The starting design is a nanobody (VHH) modelled against a flavin reductase from Actinoplanes, or possibly one domain of it.

Target sequence: MDGGHRPKRPEWDCAACGRDWPCDPAREELAADTGGGTTLAVLMWTYLEDFALDAGPGPFAGAFDRFIAWTRGGTRGQ

Starting design: QVQLQESGGGLVQPGGSLRLSCAASGDDFSFGAVGWYRQAPGHQRELVAVKFLFILSEYTESVKGRFTISRDNARKMVYLQMNSLKPEDTAVYYCNALRPRDENGRPFKDEYWGQGTQVTVSS

Predicted complex (target, then binder):
């Protein structure tokens, strides 16, 4: 089974639910797996780099909110 | 197994410059994130700068415009150019290398630290 909320590249839709990855379940799993904080932020920057390379010259501002912004506020203390 | 060794620290006057180097030794250098952290006495270790594998870099706000991180994968080196140094930059600086994902792209933490190099900014 290909379970789990993982990105399908190069579109970066979630393989499980079809929403933009990271979807809410993926964000919860990533925060739990890393313990949050700087480790989570650095991990998400590495995914953003792959996304940027797949997307080419596209709107980067939306990508920051999608990949990074949520790591700073909603996952503290995990 | 990877070993990291920092160099380039020292005493410098406010407004001065230093360049930190981090040499990696071991089997490989395919880290998705390499960077510099610092710790001043009585403070928690904080991220200063991180260089990702391809195009991205990120800096803590207090050093933006003054510090520049770079990496040389062929020589297995990471550098931090520190300009316009301030007394509040005084700290032990640690090199860090992180492989935050496994070969399947899933979260994984393979992390290495250097021993640290002292930077002191004082009149």

All structures and binding effects here are computed, and none is measured. Numbering is sequential along each chain rather than by an antibody scheme, and edits always refer to the binder.

The binder lies across a helical face of the target. Its CDR2 residues F52, F54, I55 and L56 cover target W45, T46, E49 and L53, and the loop makes backbone hydrogen bonds to E49. In CDR3, L98 rests on target V42, P100 on target L43 and T46, and R101 forms a salt bridge with target D50.

## Mutant 1

L53R/G105S is predicted to stabilize the complex strongly and becomes the incumbent. Binder L53 offered only a backbone hydrogen bond to target E49, whereas arginine forms salt bridges with both E49 and D50. Binder position 105 loses its bond to target Y47, and the pose shifts, giving up other CDR2 backbone bonds to E49. Charge pairing probably drives the gain, although neither edit is tested alone.

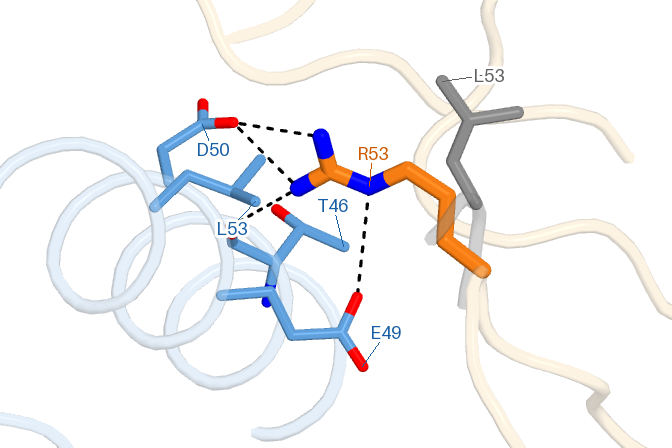
L53R beside target T46, E49, D50 and L53, with the old side chain gray, the new one orange and target residues blue. Throughout, dashed lines are the polar contacts of just the one model drawn; some don't hold up in repeat predictions, and the text doesn't count them.

## Mutant 2

A large destabilization is predicted for A33Y/F108Y. Binder A33 only grazed target V42 and T46, and tyrosine now presses against V42. Binder Y108 adds hydrogen bonds to target E29 and the H5 backbone but loses the contacts F108 made with W21 and Y47. The added bulk at position 33 may fit poorly against the helix.

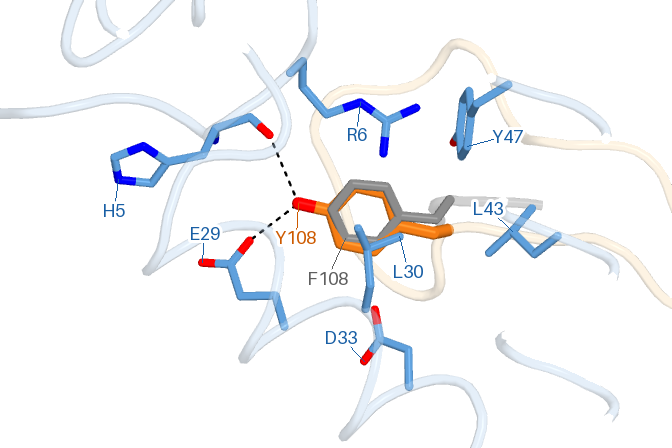
F108Y among target H5, R6, E29, L30, D33 and Y47.

## Mutant 3

F52L/L98I leaves predicted stability about the same, so the incumbent stays. Binder position 52 keeps target W45 while exchanging V42 and T46 for E49, and position 98 moves from target L43 to V42. Both sites appear to tolerate these hydrophobic replacements.

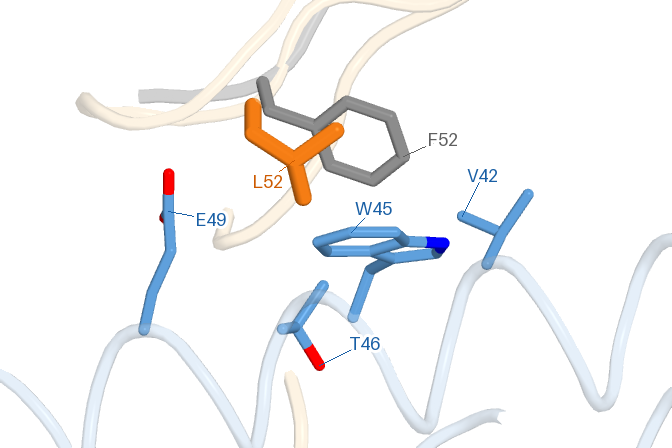
F52L beside target V42, W45, T46 and E49.

## Mutant 4

L98N/P107R is predicted to destabilize the complex severely. Binder L98 lay against target L43, and P107 only brushed target R6 and D33. The mutant cannot be placed reliably, so lost hydrophobic packing is a possible cause that contacts cannot confirm.

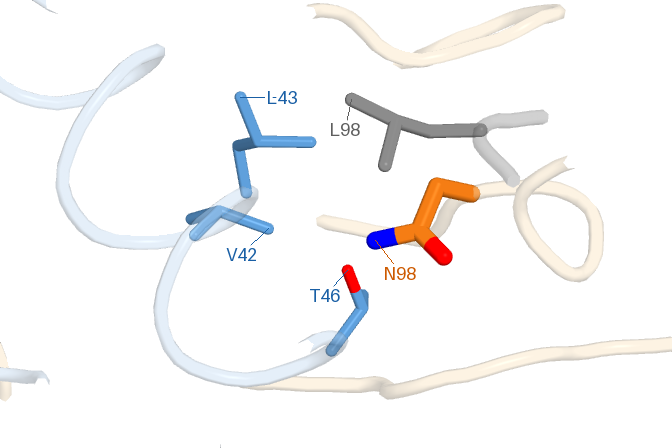
L98N with target V42, L43 and T46.

## Mutant 5

With R53Q/R106N, the complex is predicted to be less stable. Neutral glutamine replaces the salt bridges to target E49 and D50 with a backbone bond to E49, and binder position 106 loses its backbone bond to target R6. The pose shifts, drawing binder L98 and P100 off their partners. This is consistent with a useful positive charge at position 53.

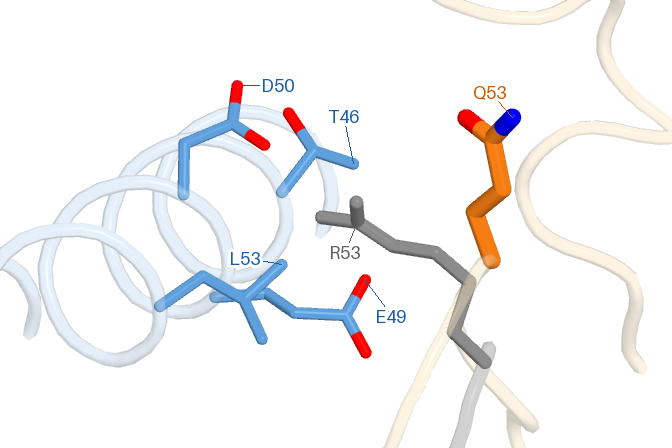
R53Q near target E49 and D50.

## Mutant 6

N104S/F108Y has little predicted effect and is not retained. Binder position 104 leaves target D2 and G4 for R6, while Y108 again hydrogen-bonds to target H5 and E29. These added bonds bring no evident benefit, but tolerance of Y108 here points to A33Y as the likelier problem in mutant 2.

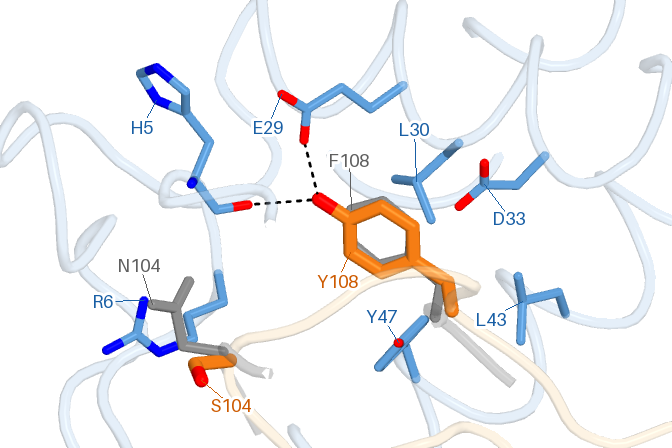
N104S/F108Y with target H5, R6, E29, L30, D33 and Y47.

## Mutant 7

The prediction for A33D/L98V is a sharp loss of stability. No dependable pose emerges, leaving the cause uncertain. Aspartate may bring an unpaired charge close to target V42 and T46, and valine may be too short to reach target L43 as leucine did.

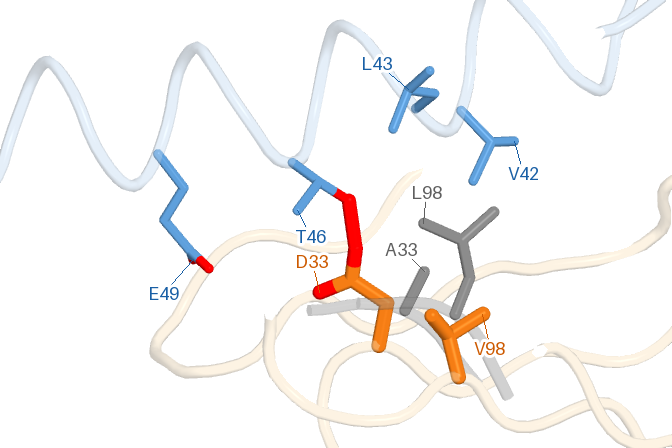
A33D/L98V with target V42, L43, T46 and E49.

## Mutant 8

P100A/R106G is predicted to stabilize the complex, and both edits are carried forward. Binder A100 keeps proline's contact with target Y47 but not T46, G106 preserves the backbone bond to target R6, and binder D102 gains contact with target R9. Removing a positive side chain near these arginines, or freeing the loop of a rigid proline, may help CDR3 settle.

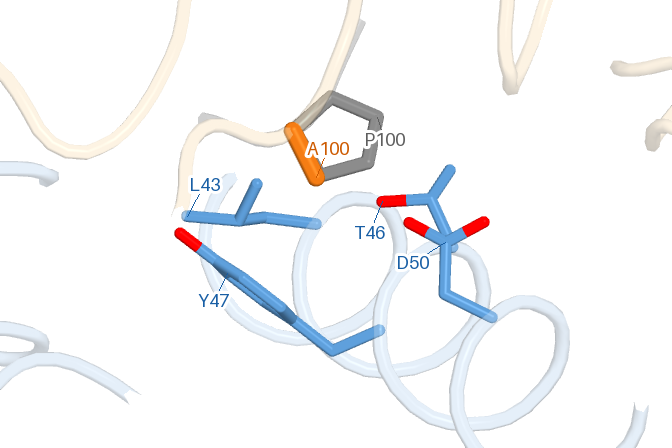
P100A beside target L43, T46, Y47 and D50.

## Mutant 9

Against the new incumbent, A33I/G106S is predicted to be strongly destabilizing. The pose is too uncertain to read new contacts. Isoleucine may crowd target V42 and T46, which alanine scarcely reached, or serine may disturb the backbone bond to target R6.

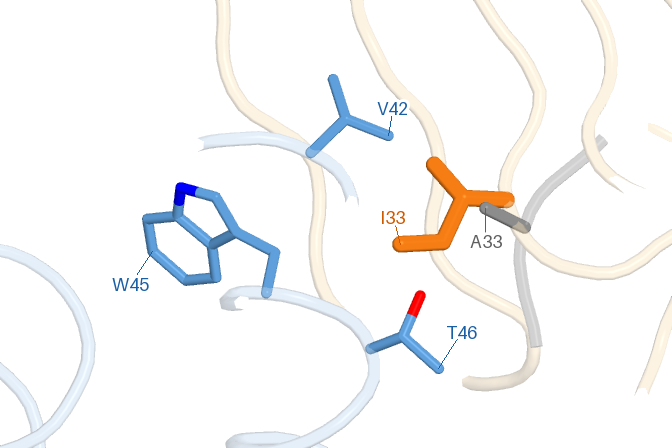
A33I with target V42, W45 and T46.

## Mutant 10

R53I/F108Y greatly destabilizes the modelled complex. Isoleucine keeps a backbone bond to target E49 but loses the salt bridge to D50 and the contact with target L53. Binder Y108 bonds to the target H5 backbone yet retains only L30 from the broad patch that F108 covered. Both losses could contribute.

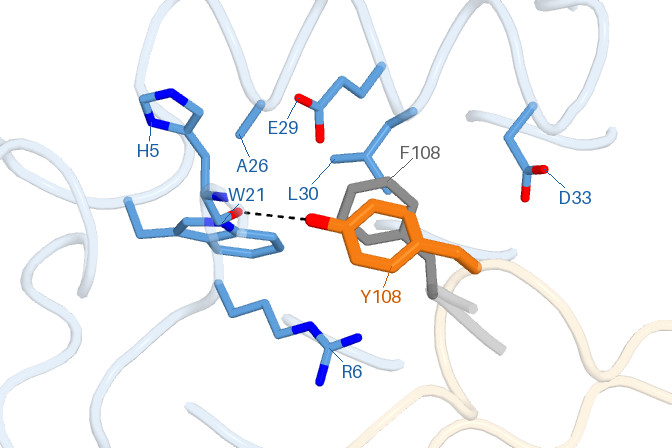
F108Y among target H5, R6, W21, E29, L30 and D33.

## Mutant 11

Stabilization is predicted for L56S/D102S, which becomes the incumbent. Binder position 56 releases target W45, and position 102 gives up its packing on target P7 and R9 along with the R9 salt bridge. Meanwhile, binder R53 gains a salt bridge to target E49 and a hydrogen bond to the T46 backbone. The benefit may therefore be indirect, with smaller side chains letting R53 seat better.

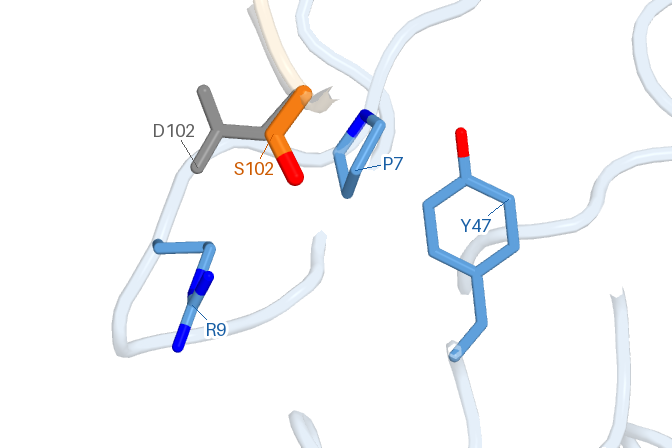
D102S near target P7, R9 and Y47.

## Mutant 12

G32Q/R53K is predicted to destabilize the complex. Binder Q32 rests on target T46, which glycine hardly touched, but lysine loses arginine's network with target T46, E49 and D50. Positive charge alone seems insufficient, perhaps because arginine's longer, forked side chain can bond in several directions.

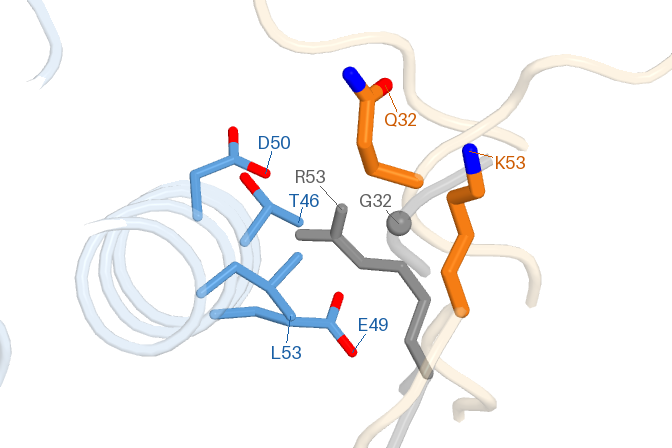
G32Q/R53K beside target T46, E49, D50 and L53.

## Mutant 13

Predicted stability hardly moves with E103D/N104S, and the incumbent stands. Binder position 103 keeps its backbone bond to target R6 despite the shorter side chain. Position 104 loses its backbone bond to target G4, which appears dispensable.

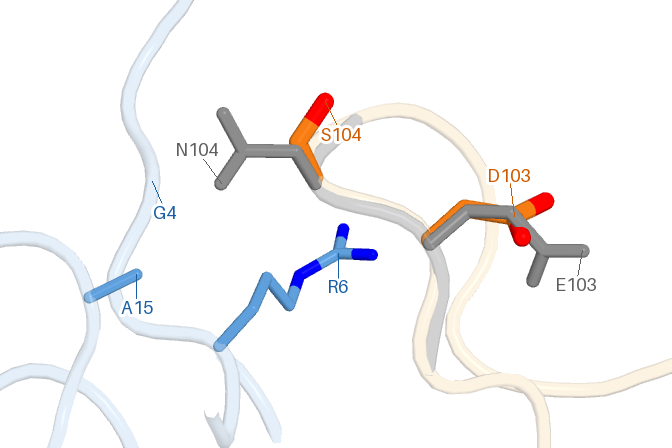
E103D/N104S near target G4, R6 and A15.

## Mutant 14

L98N/N104S is expected to destabilize the complex substantially. Neither new residue holds a lasting contact, so packing on target L43 and the bond to target G4 both disappear. Since N104S was tolerated in mutants 6 and 13, the likelier cause is a polar asparagine facing a hydrophobic patch.

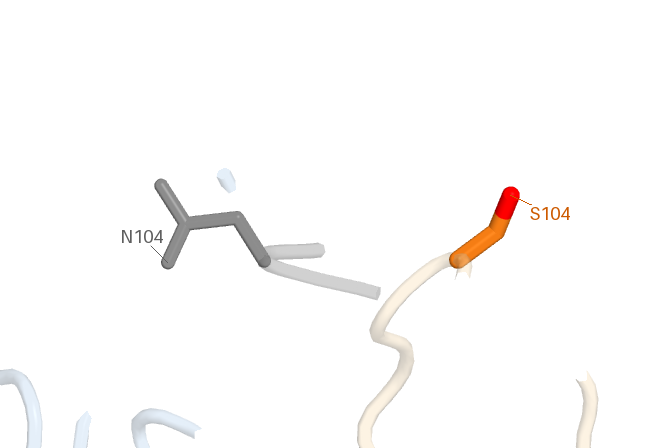
N104S, with the old binder laid onto the new pose and no target residue close enough to draw.

## Mutant 15

For L98H/G106W, the computed outcome is a large destabilization. Histidine contacts target T46 instead of L43, while tryptophan spreads over target R6, E29 and L30 without glycine's backbone bond to R6. The pose shifts, and binder A100 and R101 lose their hold on target Y47. The new contacts apparently fail to repay those displaced.

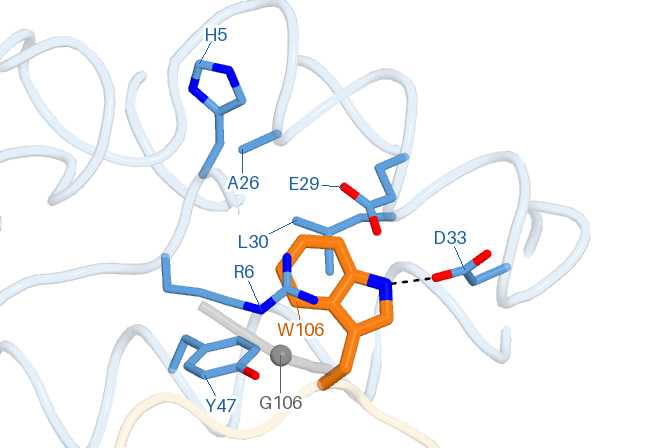
G106W near target R6, E29 and L30, with the old binder laid onto the new pose.

## Mutant 16

N104S/K109Y is predicted to be roughly neutral and is not kept. Binder S104 preserves the backbone bond to target G4 this time. Tyrosine extends lysine's contact with target T39 to D33, T34 and L43, but the wider footprint brings no evident gain.

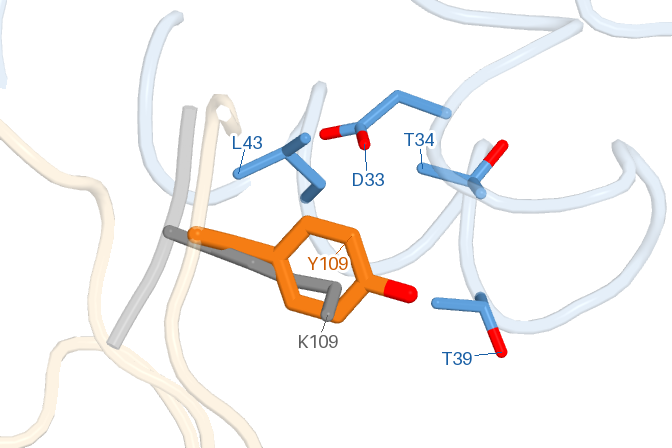
K109Y beside target D33, T34, T39 and L43.

## Final design and target preferences

The best design is mutant 11, which carries L53R/L56S/P100A/D102S/G105S/R106G. It is predicted to form a far more stable complex than the starting design, with a confidently modelled interface.

Final design: QVQLQESGGGLVQPGGSLRLSCAASGDDFSFGAVGWYRQAPGHQRELVAVKFRFISSEYTESVKGRFTISRDNARKMVYLQMNSLKPEDTAVYYCNALRARSENSGPFKDEYWGQGTQVTVSS

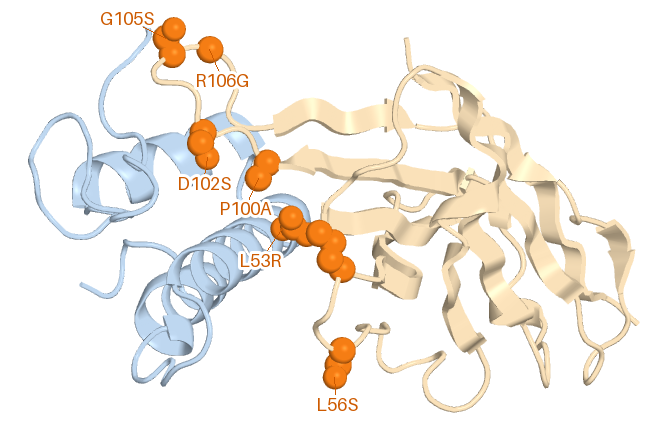
The final complex, with the target pale blue, the binder pale orange and side chains that differ from the start as orange spheres.

Because the edits came in pairs, preferences at single positions are inferences. The predictions favor arginine at binder position 53 against target E49 and D50, flanked by hydrophobic residues at 52, 54 and 55 along the helix. In CDR3 they favor leucine or isoleucine at 98 by target V42 and L43, and an aromatic ring at 108 against target R6, E29, L30 and D33, where phenylalanine suffices. Small residues suit binder positions 56, 100, 102 and 106, with backbone bonds holding CDR3 to target R6 and Y47. The predictions disfavor replacing binder R53, even with lysine, placing polar residues at 98, and putting bulky or acidic side chains at 33.